# Mutations at a helical binder's interface with a Clostridia DUF2461 protein

The target is a DUF2461 domain-containing protein from Clostridia, a member of a family named for a domain of unknown function; the sequence below may be just one domain of it. The binder is a 64-residue minibinder built mainly from helices. Everything said here about structure or binding reflects a prediction model's view of the interface and was computed, not measured at the bench.

Target sequence: MAQLSTFTGFTADGYRFLMELEFNNEKAFVDANRQRYYDGVRDPMRALAMELSQTALDIDPLFNTNLMGVVSRLNRDTRFSANKLPYRNHAWLCFKHRGESVGECFGLYFEIQPAGYGYGVGIYSPNTELMAAFRARVQAKPTAFLKYAKAVENAGMHLEGDMFKRDRFKDADERLKPYLNRKSLGWSFFCPNVKRTLEPELKDDLIAAFNTIKPLYRLLCGLE

Starting binder sequence: MLTLEELEKILAELLKLLKEMSKKAKTFTPKERRRFNILQNMLFIYAAEYAEKSGAKTKFLKDF

Structure prediction before any mutation:
């Protein structure tokens, strides 16, 4: 079926809006400039999310693809945050299961900000239960895991996650220890030059990256 | 909307600041690195607008 929305790139003015928010994080500014956000940031991100949705569902059929659940909002909920600035100066999409929180689950993401852009898969915060499940699956299929992790790393996504200060898996295969000794686990690409995000071909980069992640994601999440 | 004169002033200030910051690039903290990246993207974004409004050749943009 032909898509009703096509990703053609984020815009220079969209980035200017995000950059200006750092100095003018107020309702009056946003109300006067909201169309710049829609045209240059939100609508391109929505289009990108729509174009990525089938790739995401091929990886995990339980991913929520509803745009309200996938695409970040401009408004920040400050009721429970130390950061009281009401508006985000970055934007992202994240595929995760319904009810999961961004950063606390193993989500597939893409983000733009004034400092650059990035994408990948991972958990941002320590998650004891999820990491225990991941370690069990890694140790059950170590050769497959290493193959899939290497493919992701060779594609330019870097292994991340806070490490334990001491090795907790002394009897494990040495090649596994950098993955087993983490409180959170992810792989991320980051580029400080935003130029690519203004190009329609960015979509192809994300499709390729998500397809590279697919075997790794399915092993870790028990979908093989 | 920014005028060409305003854009020229912004570009000149960004180039001067980036040149000064680059002298210490080897010792950037993560915070300084992020600020440097933001300023480089800001330069790219404003240079693109300047080129569009002025009709300047794309060679100017390739220098960034």

The target site has two main parts. One is a helical face formed by A12, D13, Y15, R16, M19, E20 and E22. The other is a neighboring patch where the loop residues P114, A115, P192 and N193 meet V194, K195 and L198 on a second helix. N89, Q113, G116 and F190 lie around these. The surface is therefore mixed: greasy patches, exposed backbone, and charges of both signs.

The starting binder addressed it mostly with its helix 2. N37 and I38 rested against the P114/A115/P192 region, and the N41 side chain hydrogen-bonded to the backbone of P114, P192 and V194. M42 touched M19, F44 met K195 and L198, and I45 sat among A12, Y15 and R16. Y46 lay against R16, and E49 formed a salt bridge with that same arginine.

## K23P + I38V

This variant was a better predicted binder than the starting design, and it became the template. K23 is a binder loop residue that made no steady contact with the target, and neither did the proline that replaced it. I38, on helix 2, touched target residues P114 and A115, and the smaller valine kept both contacts. Valine may simply fit this shallow patch with less bulk, but the contacts do not show which mutation mattered.

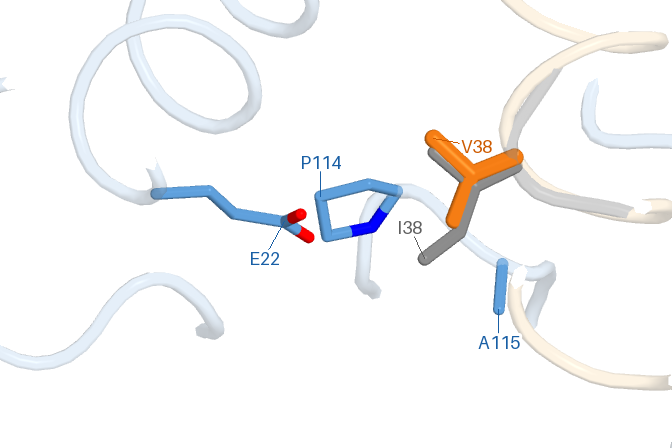
Close-up of I38V near target residues P114, A115 and E22, with the old side chain gray, the new one orange and the target blue. Dashes in these pictures mark polar contacts in a single prediction; the text counts only contacts that most of the models share.

## R34G + Y46M

The pair was far inferior to the template by the score, so the template stayed as it was. Both residues are on helix 2. R34 had formed a salt bridge with the target's E22, whereas G34 had no side chain to offer and only grazed A115. Y46 had lain against the target's R16, and M46 made no steady contact. A likely reason for the drop is the loss of both anchors, though their shares cannot be separated.

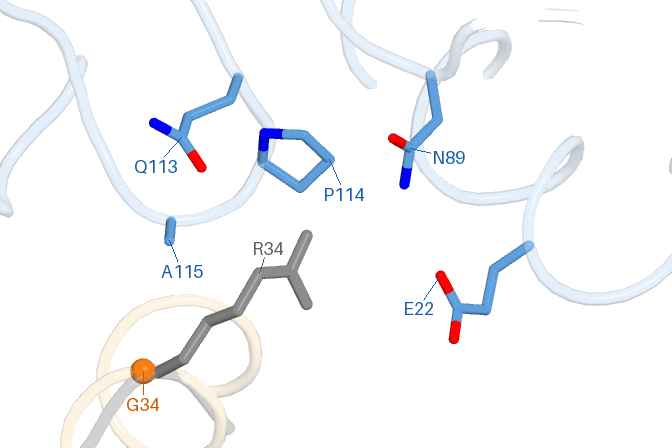
Close-up of R34G, with target residues E22, N89, Q113, P114 and A115.

## N41Q + E49R

This variant was predicted to diminish binding greatly, and the template was kept. In the template, the N41 side chain hydrogen-bonded to the backbone of the target's P114, P192 and V194 and also rested on V194, while E49 paired with the target's R16. With both helix 2 residues changed, the model no longer settled on a trustworthy placement of the binder, so there were no new contacts to compare. One plausible factor is charge: R49 would have put a positive group where a negative one had faced R16. The longer glutamine at 41 may have contributed as well.

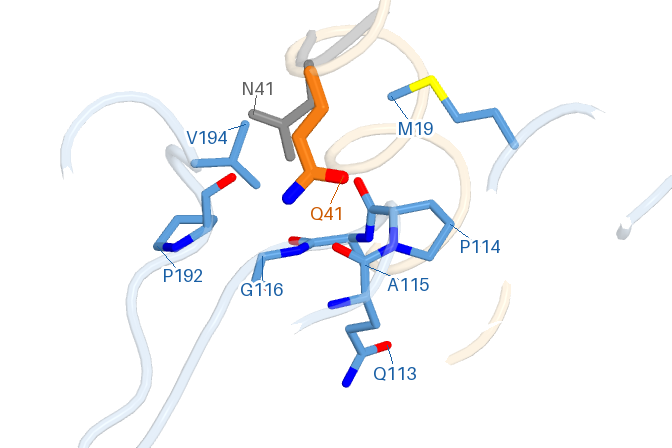
Close-up of N41Q laid onto the earlier design's pose, with target residues M19, Q113, P114, A115, G116, P192 and V194.

## A48I + E49Q

The double mutant was superior to the template by the score and replaced it. On helix 2, A48 had made no steady contact, while I48 reached the target's A12. Q49 gave up the salt bridge with R16 but still hydrogen-bonded to that residue and lay against it. Nearby, the binder's I45 gained a backbone hydrogen bond to R16 and contacts with M19 and V194. The added nonpolar surface at 48 probably helped, although the two mutations were not tested apart.

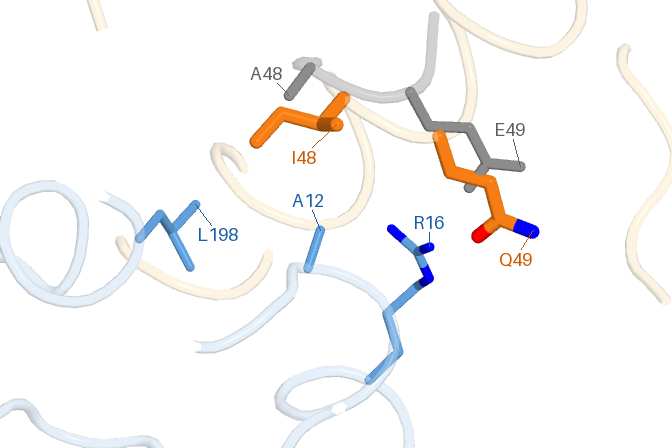
Close-up of A48I and E49Q, with target residues A12, R16 and L198.

## L7Y + E13A + A56V

Binding was predicted to be boosted again, and this triple mutant became the template. L7, on helix 1, had made no steady contact with the target; Y7 hydrogen-bonded to R16. A13 on helix 1 and V56 in a loop stayed clear of the target, as E13 and A56 had. There was a cost, because I45 lost the backbone hydrogen bond to R16 and the contacts with M19 and V194 that it had just gained. The polar group that tyrosine brought to R16 may have outweighed that, but the two mutations away from the interface could also have played a part.

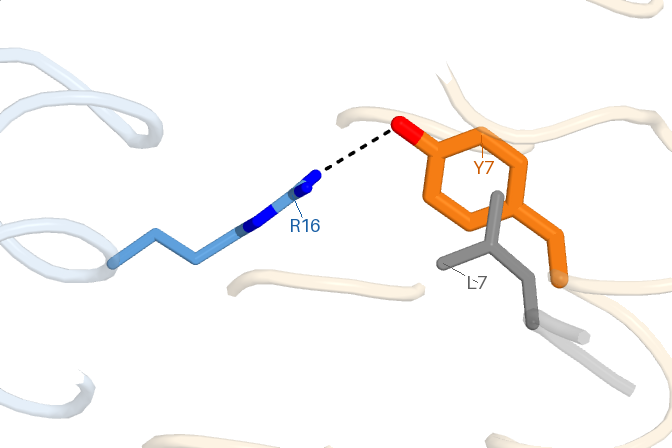
Close-up of L7Y, with target residue R16.

## K9Q + F44L

This variant was level with the template, which was retained. K9 on helix 1 faced away from the target, and so did Q9. On helix 2, F44 rested on the target's V194 and K195, and L44 kept both contacts. Either nonpolar side chain seems able to cover this spot, which would fit the flat result.

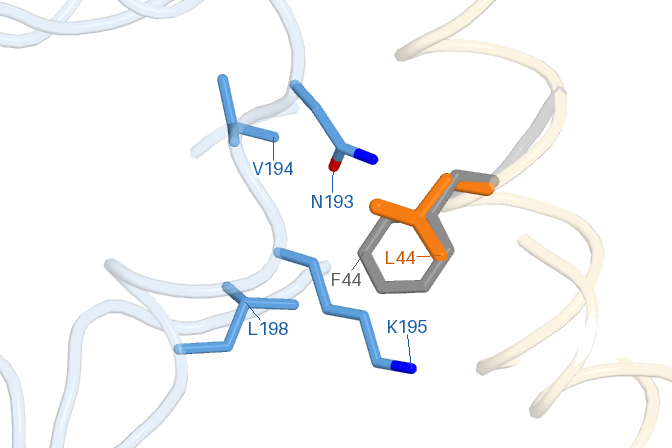
Close-up of F44L, with target residues N193, V194, K195 and L198.

## F44L + F64W

Here too the prediction was essentially unchanged, and the template carried on. L44 again held V194 and K195. At the binder's C-terminal end, F64 had touched the target's N193 and K195 and made a backbone hydrogen bond to K195. W64 kept only the contact with K195. Losing the rest without a clear penalty suggests that this end of the binder contributed little to the predicted binding.

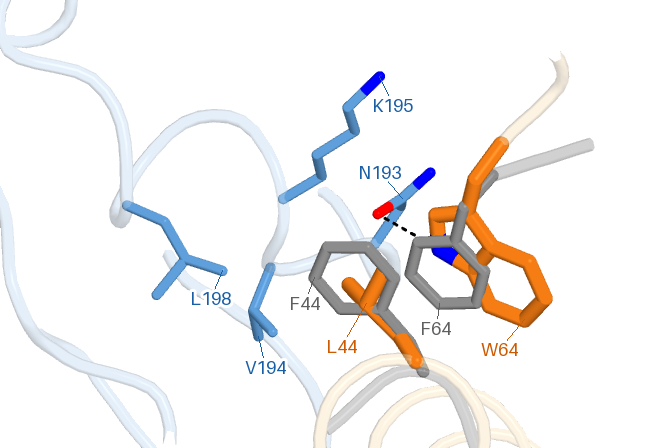
Close-up of F44L and F64W, with target residues N193, V194, K195 and L198.

## N37D + V38I + Q49E

The triple mutant was a poorer predicted binder, and the template was not replaced. D37 kept N37's contacts with the target's A115 and P192, and I38 kept V38's with P114 and A115. The visible change was at 49, where glutamate regained a salt bridge with R16 but also came close to the target's D13. Two negative charges near each other are unfavorable, which may explain part of the loss. The hydrogen bond from the binder's Y7 to R16 disappeared too.

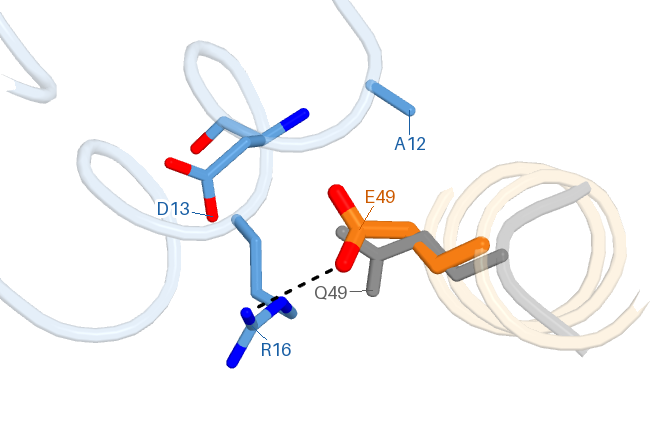
Close-up of Q49E, with target residues A12, D13 and R16.

## V38I + I45L + L61Y

This combination was far inferior by the score, and the template stood. The contacts do not account for so large a drop. I38 still touched P114 and A115. L45 kept I45's contacts with the target's A12 and Y15, and even added M19 and a backbone hydrogen bond to R16. On helix 3, L61 had only brushed K195, and Y61 made no steady contact. Y7 lost its hydrogen bond to R16, but that alone seems a thin explanation.

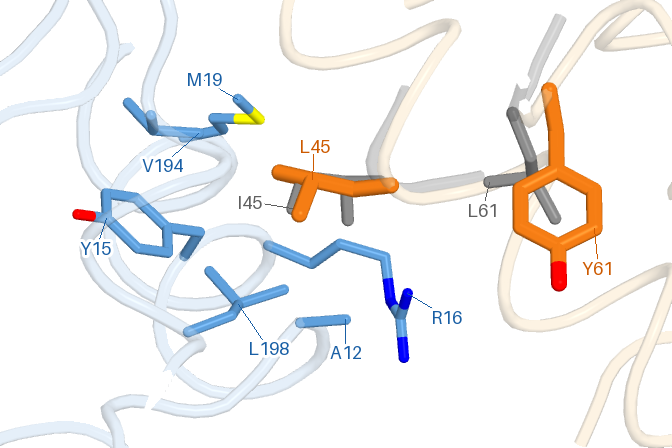
Close-up of I45L and L61Y, with target residues A12, Y15, R16, M19, V194 and L198.

## L2W + Y46K

The pair was predicted to diminish binding, so the template remained in place. Near the binder's N-terminus, W2 made only the same marginal contact with the target's R16 as L2 had. At 46, the tyrosine that had rested against R16 gave way to a lysine close to that arginine. Two positive charges side by side probably account for at least some of the loss.

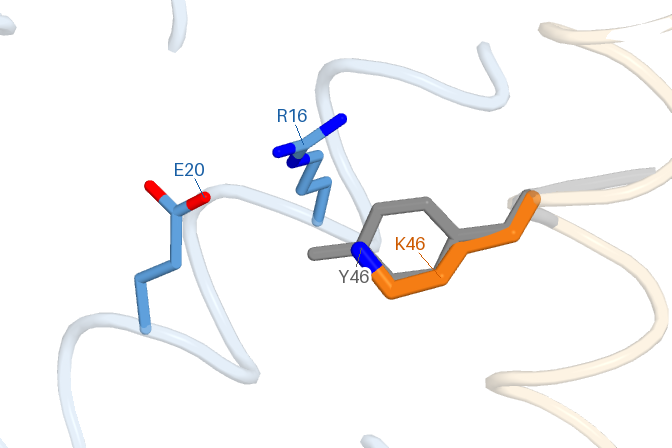
Close-up of Y46K, with target residues R16 and E20.

## K9Q + N37D

This variant scored about the same as the template, which was kept. Q9 remained clear of the target. D37 held the same contacts with A115 and P192 as N37, and the two side chains are similar in size, which may be why the swap was tolerated.

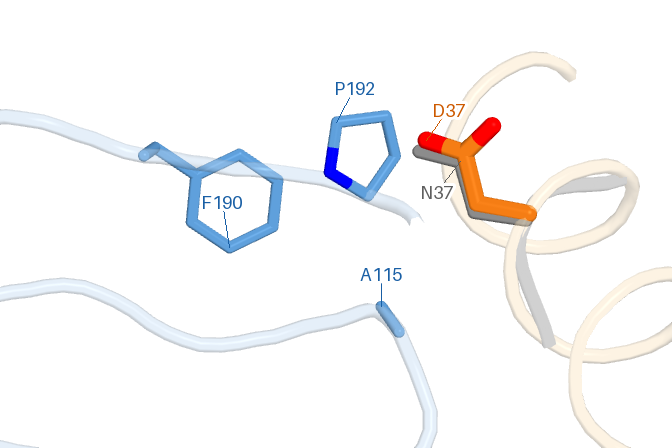
Close-up of N37D, with target residues A115, F190 and P192.

## N37D + F44L

Predicted binding did not shift appreciably, and the template went forward unaltered. Both mutations are on helix 2 and both preserved their contacts: D37 with A115 and P192, L44 with V194 and K195. With the same target residues covered, a flat result is unsurprising.

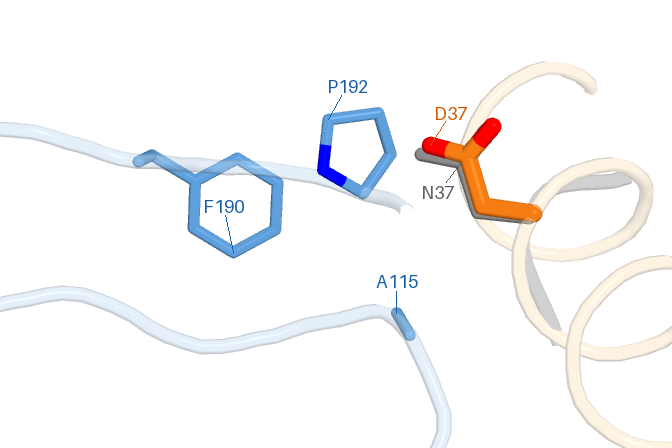
Close-up of N37D beside target residues A115, F190 and P192.

## A12E + F44L

The score was again nearly identical, and the template was unchanged. The binder's own A12, on helix 1 and not to be confused with the target's A12, made no steady contact, and neither did E12. L44 once more took over the contacts of F44 with V194 and K195.

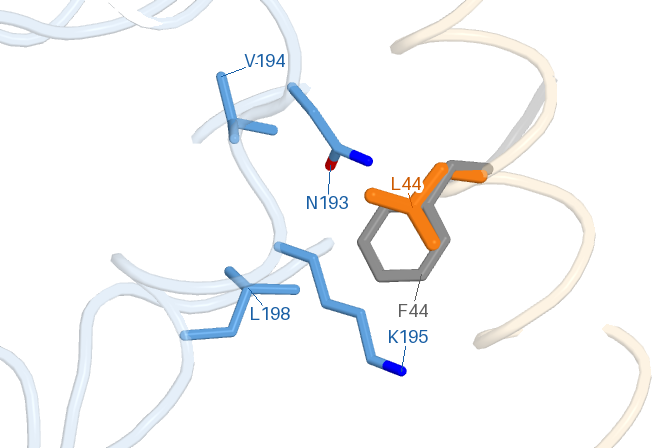
Close-up of F44L beside target residues N193, V194, K195 and L198.

## K9Q + F36Y

This variant was neither superior nor inferior by any clear margin, and the template was retained. Neither K9 on helix 1 nor F36 on helix 2 had touched the target, and their replacements did not either. Adding polar groups away from the interface apparently changed little.

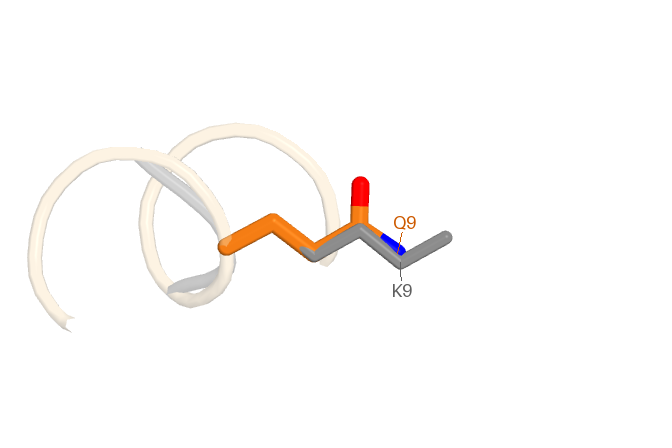
Close-up of K9Q, with no target residue close enough to be drawn.

## A25E + N37D

The variant matched the template closely, and the template held. E25, in a loop, had no steady contact with the target, just like A25. D37 again sat against A115 and P192, as the asparagine had.

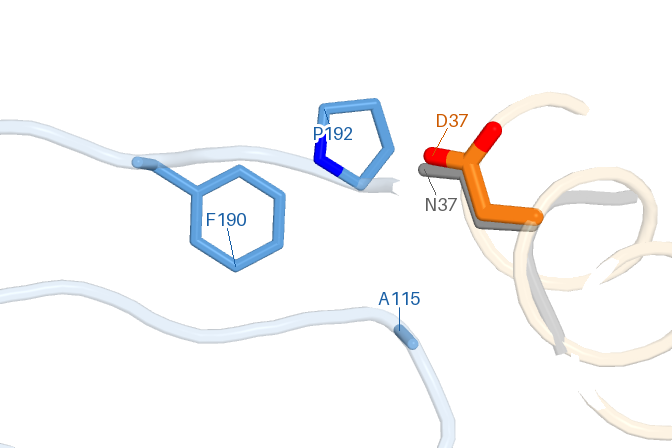
Close-up of N37D together with target residues A115, F190 and P192.

## Y46S + F64H

The double mutant was on a par with the template, which stayed in place. S46 replaced tyrosine's broad contact with the target's R16 by a hydrogen bond to it. H64 kept only a faint touch on K195, losing N193 and the backbone hydrogen bond. Y7 lost its hydrogen bond to R16, while I45 gained contact with M19. Serine's small, uncharged polar group may have offset part of what was lost.

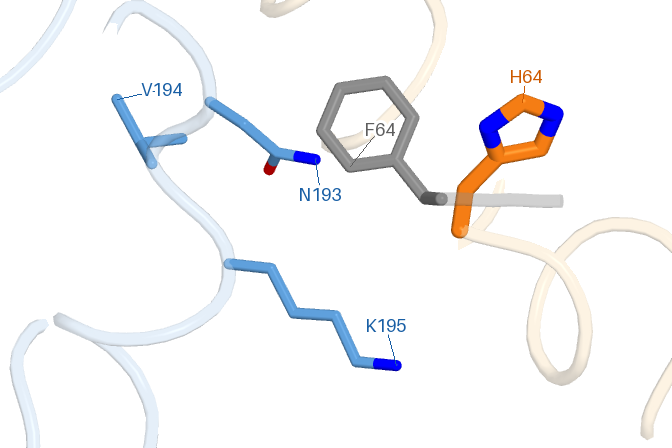
Close-up of F64H, with target residues N193, V194 and K195.

## The final design

The best design overall was the L7Y + E13A + A56V variant, which also carried K23P, I38V, A48I and E49Q. It was a far better predicted binder than the starting design, and the model was confident in its interface.

Final binder sequence: MLTLEEYEKILAALLKLLKEMSPKAKTFTPKERRRFNVLQNMLFIYAIQYAEKSGVKTKFLKDF

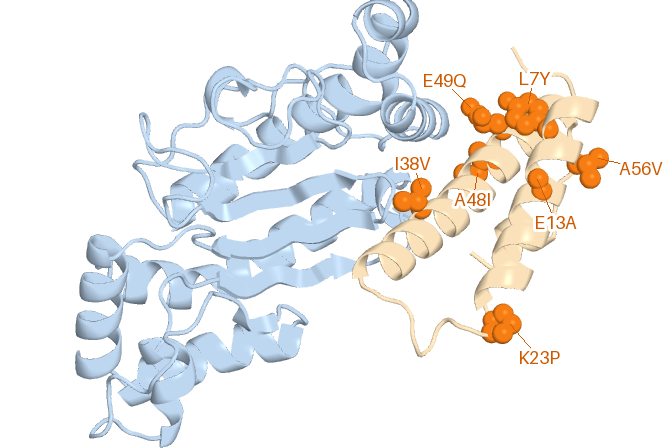
The whole final complex, with the target pale blue, the binder pale orange, and the side chains that differ from the start shown as orange spheres.

## What this target wants from a binder

The predictions favor a binder whose helix 2 carries most of the interface, with helix 1 adding a contact at R16. That arginine is the center of the site. Uncharged polar or aromatic side chains suit it best: Y7 and Q49 hydrogen-bonded to it, and Y46 lay against it. Position 46 also accepted serine, alongside F64H. Lysine there and arginine at 49 both appeared in poorer variants, so positive charge near R16 is best avoided. Glutamate at 49 can pair with R16, but it also approaches D13, and glutamine looks safer.

Around P114, A115, P192 and V194, the predictions favor keeping N41, whose side chain hydrogen-bonds to exposed backbone. Its only replacement, glutamine, came with E49R in a variant that fared far worse, so the case is suggestive rather than proven. The same caution applies to R34, which pairs with E22 and was removed only together with Y46M. Position 37 accepted asparagine or aspartate in several pairings.

The greasy contacts call for nonpolar side chains of suitable size. Isoleucine at 48 covers A12, and phenylalanine and leucine served about equally at 44 against V194 and K195. Valine at 38 and isoleucine at 45 are the favored choices, though their alternatives were never tested alone. M42 touches M19 and was never varied.

The C-terminal F64 looks adjustable, since tryptophan and histidine each gave level results in pairs. So do several positions away from the target, such as 9, 12, 25 and 36. Effort is better spent on matching charge at R16, D13 and E22, and on keeping the helix 2 contacts intact.